Substitutions in a minibinder against ribonuclease VapC

Target, ribonuclease VapC from Nitrosomonadales: MLLIDTDIIIDAGRGDVQAKEFLGQVAAQHILAISTITRLELLAGCRNLREWNLTQIAVRQFTELELTTEISRIAVTLFEHYRLSHGIALADGLIAATALSNGIPLVSKNQRHFRFIENLNLLPYPPTP

Starting binder, 69 residues: MEEKEKIIKKIEEAIEKIEKLYKEMIEDLKELLKEGADKEYIIEVIELIDEIFNRRIKRLKRLIEELKA

Folding the sequences together gives this model.
């Protein structure tokens, strides 16, 4: 199982060839997952009902990992460690906590947002040649 | 009971679930096209869904072939 960050999904939905090829490649080898936070971020970016309905259809191809009590506790711990030192954002902390709680790798375009998090299995993006 | 046969059946069940979800998503997207939604954006989303679906199905069928070999 592989947790996909919001930014890769946005790029793929806009027709970015690299993002679409990446998702296709990893879909062959992994169950693709998203956090509930990712669904909410995608929906928050919708400007009208058409984009809303399209987003809700498109996210059905991913397994959604809901927020749990454990994820909440891990997210607080990540903030205690990294908020002042690295400026970890709320959404990033919850997404990283989801990956940590489920023991799965995370992939994100924004490597600098996650690479400082200890024990997080952050996969490279773009993929290493 | 053979362990390979149990694994093949689970992969076949996964393929059926993926195909069902794919058909449902495509049907819902076709309804959005009829409503005069942004056709170019909907087509790009269809292409993404199709890429992921085809890659998943191809790999799972290949795994069945490898297990039967």
């Amino acid at each position: 199982m592989l947790l996909i960050d919001t930014d890769i999904i946005i790029d793929a939905g806009r027709g970015d060839v690299q993002a679409k090829e990446f998702l296709g490649q990893v879909a062959a080898q992994h169950i693709l997952a998203i956090s509930t936070i990712t669904r909410l971020e995608l929906l928050a970016g919708c400007r009208n009902l058409r984009e809303w309905n399209l987003t809700q259809i498109a996210v059905r191809q991913f397994t959604e990992l809901e927020l749990t009590t454990e994820i909440s506790r891990i997210a607080v711990t990540l903030f205690e460690h990294y908020r002042l030192s690295h400026g970890i954002a709320l959404a990033d902390g919850l997404i990283a906590a989801t990956a940590l709680s489920n023991g799965i790798p995370l992939v994100s375009k924004n490597q600098r947002h996650f690479r400082f998090i200890e024990n997080l299995n952050l996969l490279p993006y773009p993929p290493t040649p | 009971m053979e362990e390979k046969e149990k694994i093949i059946k689970k992969i076949e069940e996964a393929i059926e679930k993926i195909e069902k979800l794919y058909k449902e998503m495509i049907e819902d997207l076709k309804e959005l096209l009829k409503e005069g939604a942004d056709k170019e954006y909907i087509i790009e989303v269809i292409e993404l869904i199709d890429e992921i679906f085809n890659r998943r199905i191809k790999r799972l069928k290949r795994l069945i072939e490898e297990l039967k070999a």

The site is mostly helical. The binder's first helix lies against the target's N53, L54, I57, R60 and Q61, with binder E24 and D28 forming salt bridges to R60. Its second helix also touches target L54 and runs across the stretch from A12 to A28, where binder E47 pairs with target K20.

All structures and binding effects here are computed, not measured, and may be mistaken. Every substitution is in the binder, and each mutant is built on and compared with the working design, the best so far.

Mutant 1. Should I49L bind the target worse than the working design? Prediction: yes, it should bind far worse. I49, on the second helix, only grazes target Q61, and with leucine the model cannot place the binder reliably. So slight a contact does not explain the loss. Moving the side chain's branch point may disturb the binder's own packing.

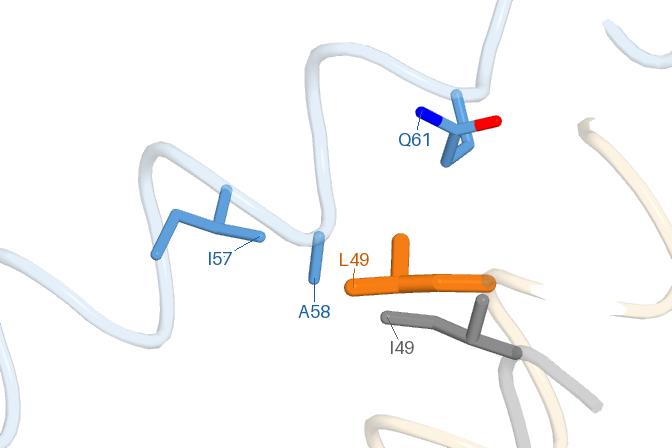
I49L near target I57, A58 and Q61, with the old side chain gray, the new one orange and target residues blue. These views use one predicted model apiece and draw its polar contacts as dashes; some don't hold up in repeat predictions, and the text doesn't count them.

Mutant 2. What does I49N do to complex formation? Prediction: complex formation is strongly disfavoured. Asparagine puts a polar amide beside target Q61, but no dependable pose emerges. Since a hydrophobic and a polar replacement both fare badly, isoleucine's particular shape may be what matters.

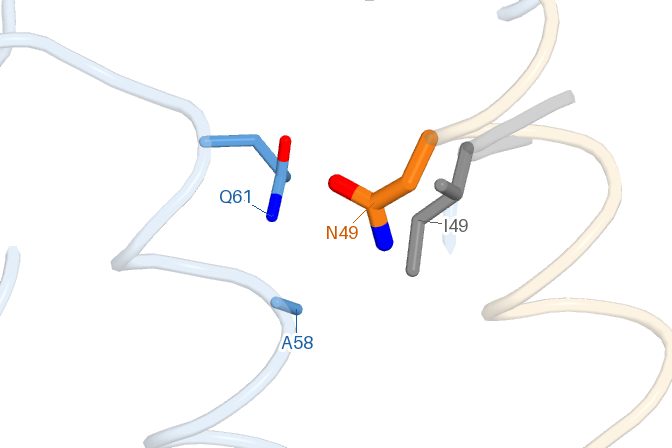
I49N near target A58 and Q61.

Mutant 3. Does L32Q/I52L make the binder stickier? Prediction: no, it is expected to be far less sticky. Binder L32, on the first helix, rests on target N53, L54 and I57, while I52, on the second, meets target L23 and A27. The mutant's placement is uncertain. Glutamine may suit that largely hydrophobic patch poorly, but the two effects cannot be separated.

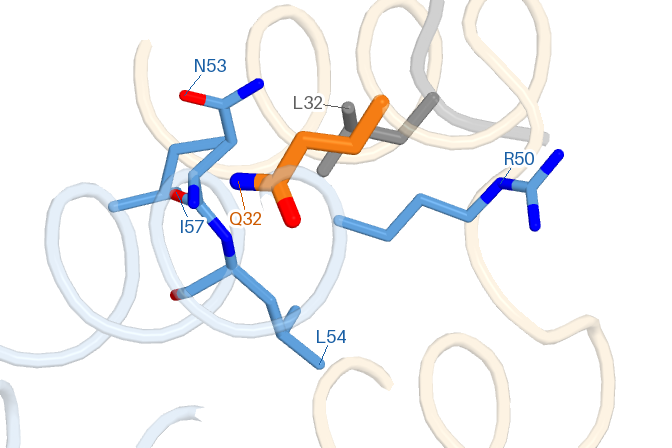
L32Q, overlaid on the earlier pose, with target R50, N53, L54 and I57.

Mutant 4. Does E24D/I52L compromise binding? Prediction: yes, modelled binding is weaker. Aspartate shortens the first-helix side chain that pairs with target R60, and leucine reshapes the contact with target L23 and A27. No trustworthy pose remains. I52L is shared with the previous mutant, which makes it a suspect without proving it responsible.

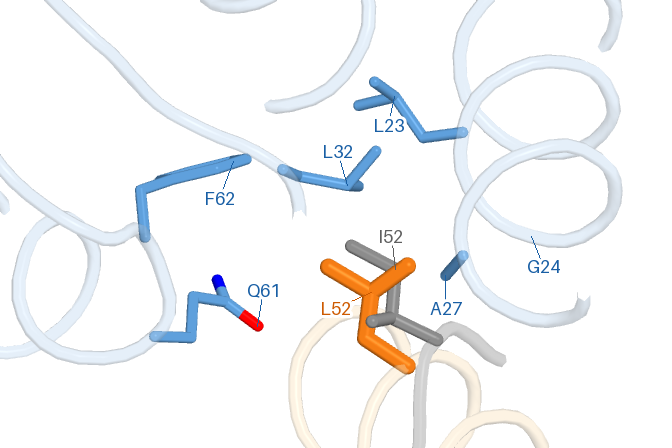
I52L among target L23, A27, L32 and Q61.

Mutant 5. Should M25L/D28L bind worse than the working design? Prediction: yes, it should bind much worse. On the first helix, M25 lies against target I57, R60 and Q61, and D28 touches I57 while pairing with R60. The mutant does not dock convincingly. Leucine cannot form that salt bridge, a plausible cost, although the change at 25 may also contribute.

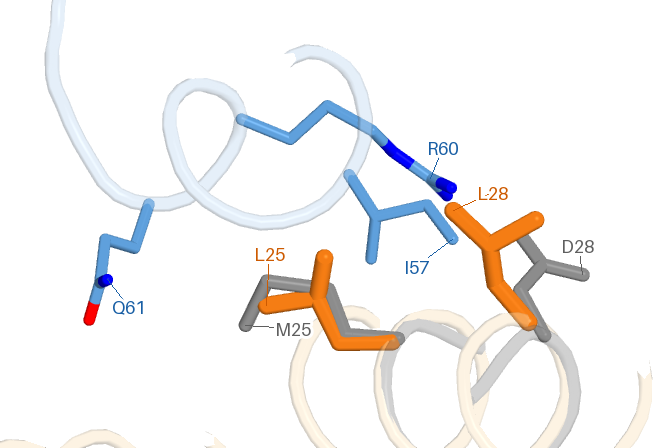
M25L/D28L, overlaid on the earlier pose, with target I57, R60 and Q61.

Mutant 6. How does M25R/I52M affect complex formation? Prediction: it is strongly disfavoured, and the binding geometry is unresolved. Arginine at 25 would bring a long, positive side chain next to target R60, also positive. Methionine at 52 replaces a compact, branched contact on target L23 and A27 with a flexible one. Either could be costly.

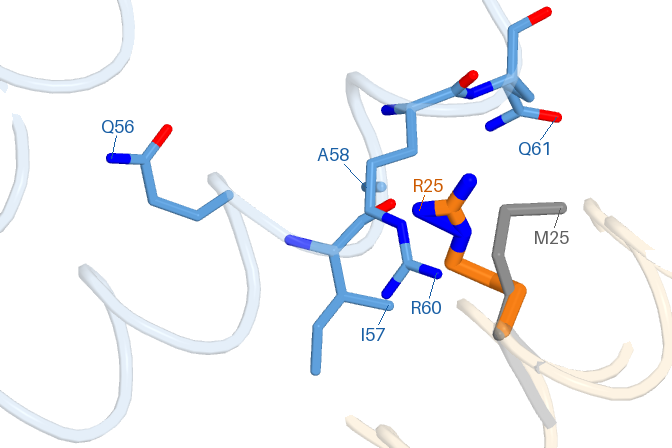
M25R, overlaid on the earlier pose, with target I57, R60 and Q61.

Mutant 7. Does E24D/M25S make the binder stickier? Prediction: yes, it is expected to be stickier. D24 gives up the salt bridge and only brushes target R60, while S25 trades methionine's packing for hydrogen bonds to target R60 and Q61. Binder L21 and I49 also settle against Q61. A small hydroxyl side chain may let these polar target residues nestle closer, though neither substitution is tested alone. Both enter the working design.

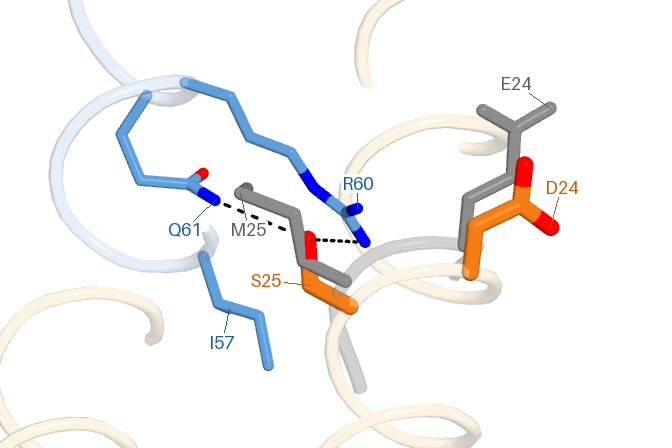
E24D/M25S beside target I57, R60 and Q61.

Mutant 8. Does E35G compromise binding? Prediction: yes, computed binding is weaker. At the end of the first helix, the backbone of E35 hydrogen-bonds to target R50, which glycine scarcely reaches. Binder I42 gains contact with target L54, but binder I52 loses contact with target L32. Glycine's flexibility may loosen the helix end.

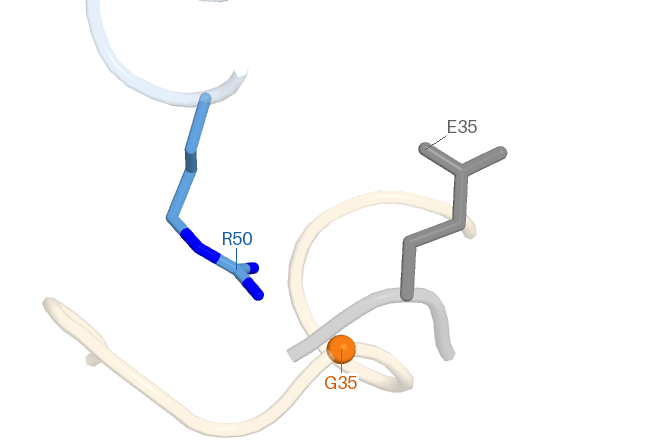
E35G near target R50.

Mutant 9. Should E35D/E44Y bind worse than the working design? Prediction: yes, it should bind far worse. E44, on the second helix, lies on target G15 and forms a salt bridge with target K20. Tyrosine removes that charge and adds a large ring, while aspartate shortens the residue near target R50. With no reliable pose, the cause stays open.

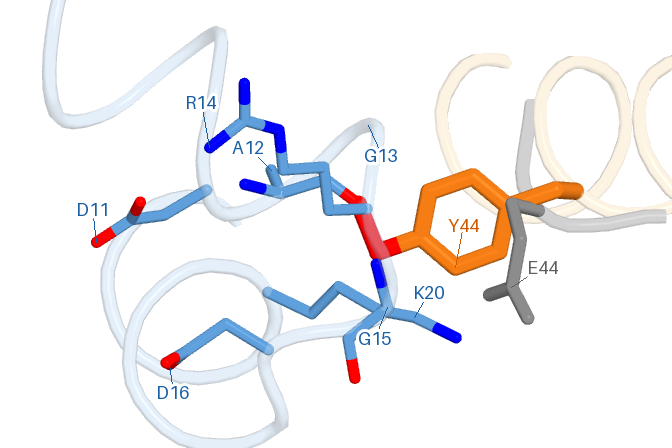
E44Y near target G13, R14, G15 and K20.

Mutant 10. What does D28Y/L32N do to complex formation? Prediction: it is heavily disfavoured, and the model finds no settled arrangement. Tyrosine cannot keep the salt bridge from D28 to target R60, and asparagine offers less hydrophobic surface than leucine to target L54 and I57. Both sets of contacts may matter.

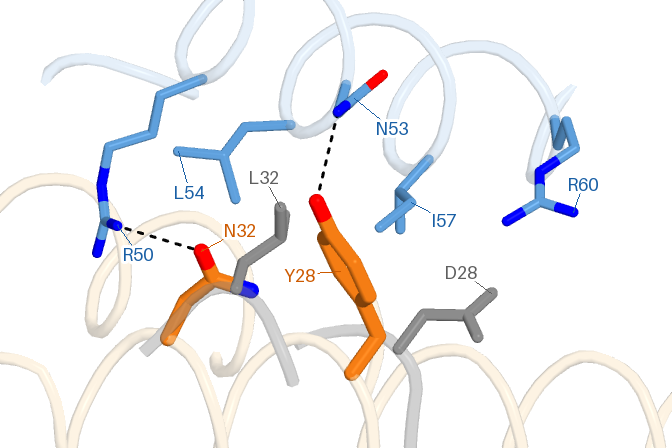
D28Y/L32N with target N53, L54, I57 and R60.

Mutant 11. Does L32W/E35K make the binder stickier? Prediction: no, it is expected to be much less sticky. Tryptophan stays hydrophobic but may be too bulky for leucine's place against target N53, L54 and I57. Lysine brings a positive charge near target R50. The pose is too uncertain to tell which matters more.

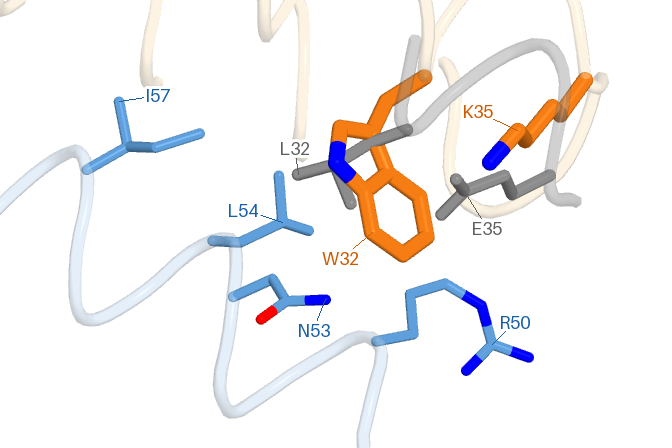
L32W/E35K with target R50, N53, L54 and I57.

Mutant 12. Does I52S/R56L compromise binding? Prediction: yes, modelled binding is severely weakened. In the working design, I52 touches target A27 and L32, while R56, a turn further along, lies on A27 and hydrogen-bonds to the backbone of target Q61. Serine sheds hydrophobic bulk, and leucine's side chain cannot donate that bond. Either may explain why the binder has no clear placement.

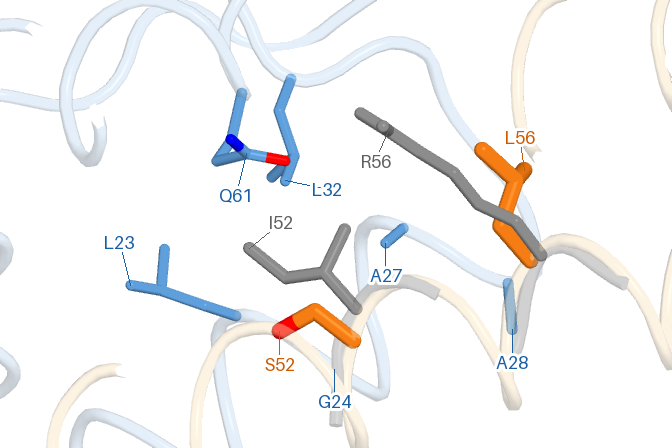
I52S/R56L, overlaid on the earlier pose, with target A27, L32 and Q61.

Mutant 13. Should E44H bind worse than the working design? Prediction: no, it should bind better. Histidine gives up the salt bridge to target K20 but keeps contact with target G15, lies against target R14 and hydrogen-bonds to its backbone. Binder Y41 loses its packing on target L54. A compact ring able to hydrogen-bond seems to suit this spot, and the larger tyrosine of mutant 9 may not have fitted. E44H joins the working design.

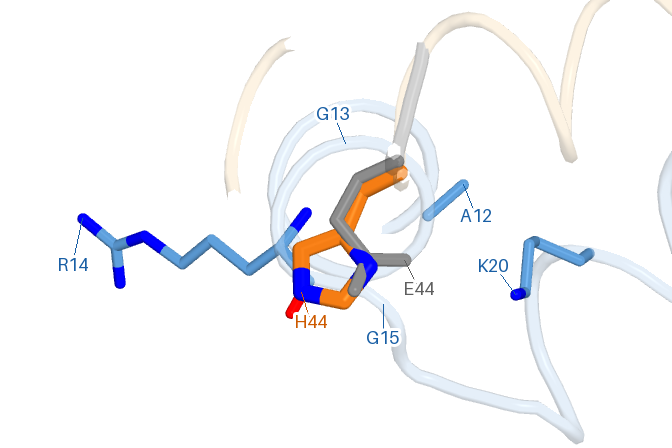
E44H beside target R14, G15 and K20.

Mutant 14. How does Y41R/E47D affect complex formation? Prediction: complex formation is favoured. On the second helix, Y41 now hardly reaches target L54, whereas arginine rests against it, probably through the hydrocarbon part of its long side chain. The shorter D47 loses the salt bridge to target K20, and binder E51 gains contact with that lysine. The gain belongs to the pair, and both are carried forward.

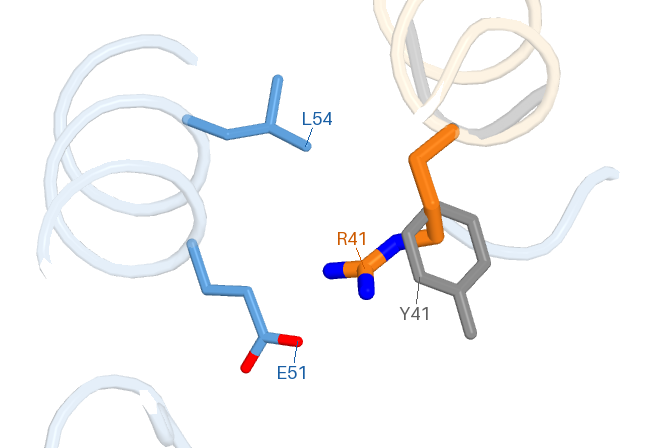
Y41R near target E51 and L54.

Mutant 15. Does S25T make the binder stickier? Prediction: no, it is expected to be less sticky. Threonine keeps a hydroxyl but loses serine's hydrogen bonds to target R60 and Q61, only skimming them and I57. Binder I52 gains contact with target A27 and Q61, but binder L21 leaves Q61, R41 leaves target L54, and H44 loses its bond to target R14. The extra methyl group apparently shifts the fit, suggesting that serine itself contributed in mutant 7.

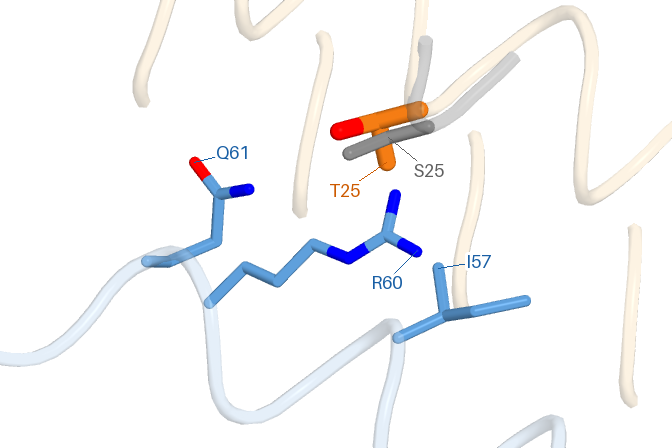
S25T beside target I57, R60 and Q61.

Mutant 16. Does L21D/E35Y compromise binding? Prediction: yes, computed binding is weaker. L21, on the first helix, lies against target R60 and Q61, while aspartate makes no lasting contact despite the arginine's opposite charge. Position 35 only grazes target R50 with either residue. Elsewhere, binder G36 gains a backbone hydrogen bond to R50 and I42 and I52 gain packing, while binder R41, E51 and R55 lose some. Losing leucine is a plausible cause, but is not isolated.

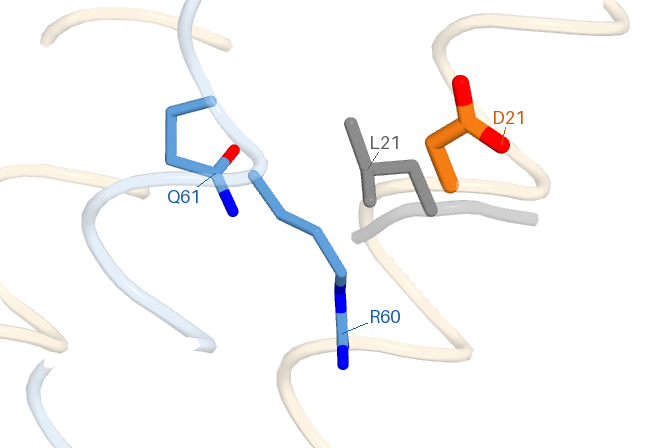
L21D near target R60 and Q61.

Mutant 17. Should R55Y bind worse than the working design? Prediction: yes, it should bind worse. At this second-helix position, both side chains cover target G24, Q25 and A28. Binder E51 moves from target G24 to E21, and binder I52 gains target L23. These contacts do not explain the decline, though arginine's charge or flexibility may matter.

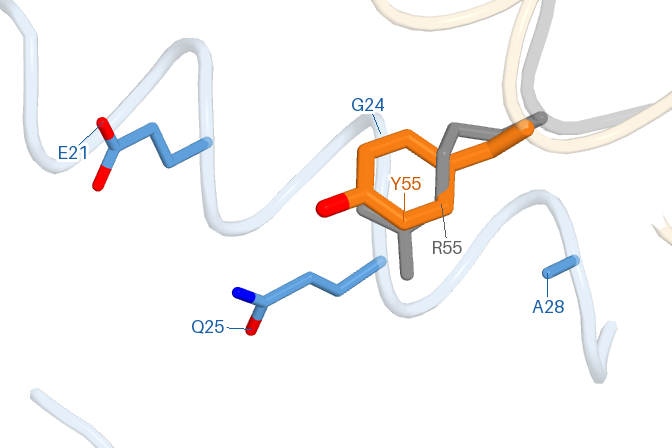
R55Y with target E21, G24, Q25 and A28.

Mutant 18. What does E35Q do to complex formation? Prediction: it is essentially unaffected. Glutamine, like glutamate, makes only glancing contact with target R50. It keeps the size and drops the charge, so that charge appears dispensable. The working design retains E35.

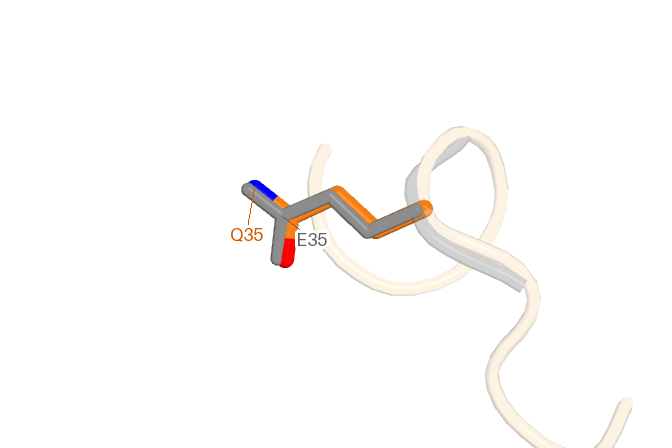
E35Q, with no target residue near enough to be drawn.

Mutant 19. Does D28E/R59E make the binder stickier? Prediction: no, it is expected to be about equally sticky. E28 keeps the contact with target I57 and the salt bridge to target R60. On the second helix, E59 rests on target A28 as arginine did, despite the reversed charge. Binder I52 loses contact with target L32. The substitutions seem tolerated together, but are not kept.

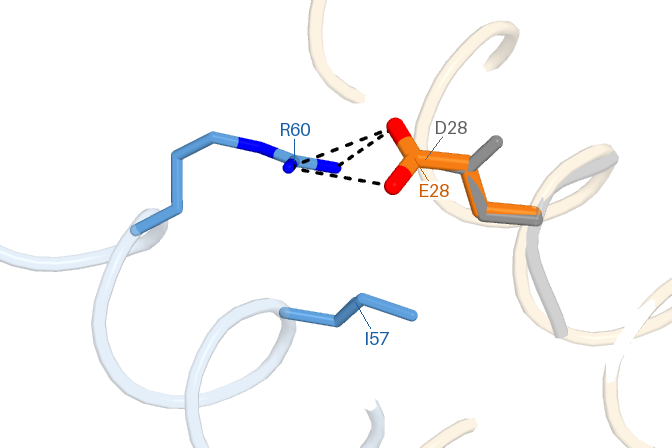
D28E beside target I57 and R60.

The best design overall is mutant 14, which carries E24D/M25S/Y41R/E44H/E47D. It has a confidently modelled interface and is predicted to bind far better than the starting binder.

Final binder: MEEKEKIIKKIEEAIEKIEKLYKDSIEDLKELLKEGADKERIIHVIDLIDEIFNRRIKRLKRLIEELKA

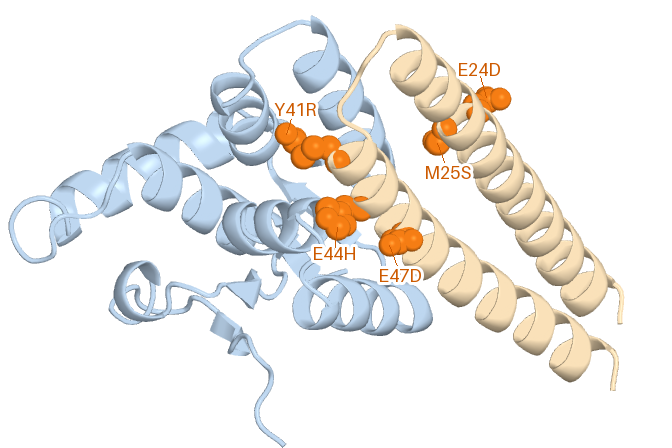
The final complex, with the target pale blue, the binder pale orange and side chains that differ from the start as orange spheres.

What does this target want from a binder? Around target I57, R60 and Q61, the predictions favour a small hydrogen-bonding serine at binder position 25, an acidic residue at 28 and leucine at 21. Against target R14 and G15, they favour histidine at 44. Arginine at 41, resting on target L54, is favoured in combination with aspartate at 47.

The hydrophobic contacts come from binder L29, L32 and V45 around target L54 and I57, L48 on target A12, K20 and L23, I49 on target Q61, and I52 on target L32. Binder R55 and R56 cover the target from G24 to A28, with R56 also bonding to the backbone of target Q61. The evidence is direct for keeping I49 and R55. For L21, D28, L32, I52 and R56 it comes from paired substitutions, and L29, V45 and L48 are untested.

The predictions argue against threonine at 25, glycine at 35, leucine or asparagine at 49 and tyrosine at 55. Less certainly, they argue against polar or oversized residues at 32, replacing I52, and removing the charge at 28. Salt bridges need not all be preserved: those from binder positions 24, 44 and 47 are given up in steps that improve predicted binding.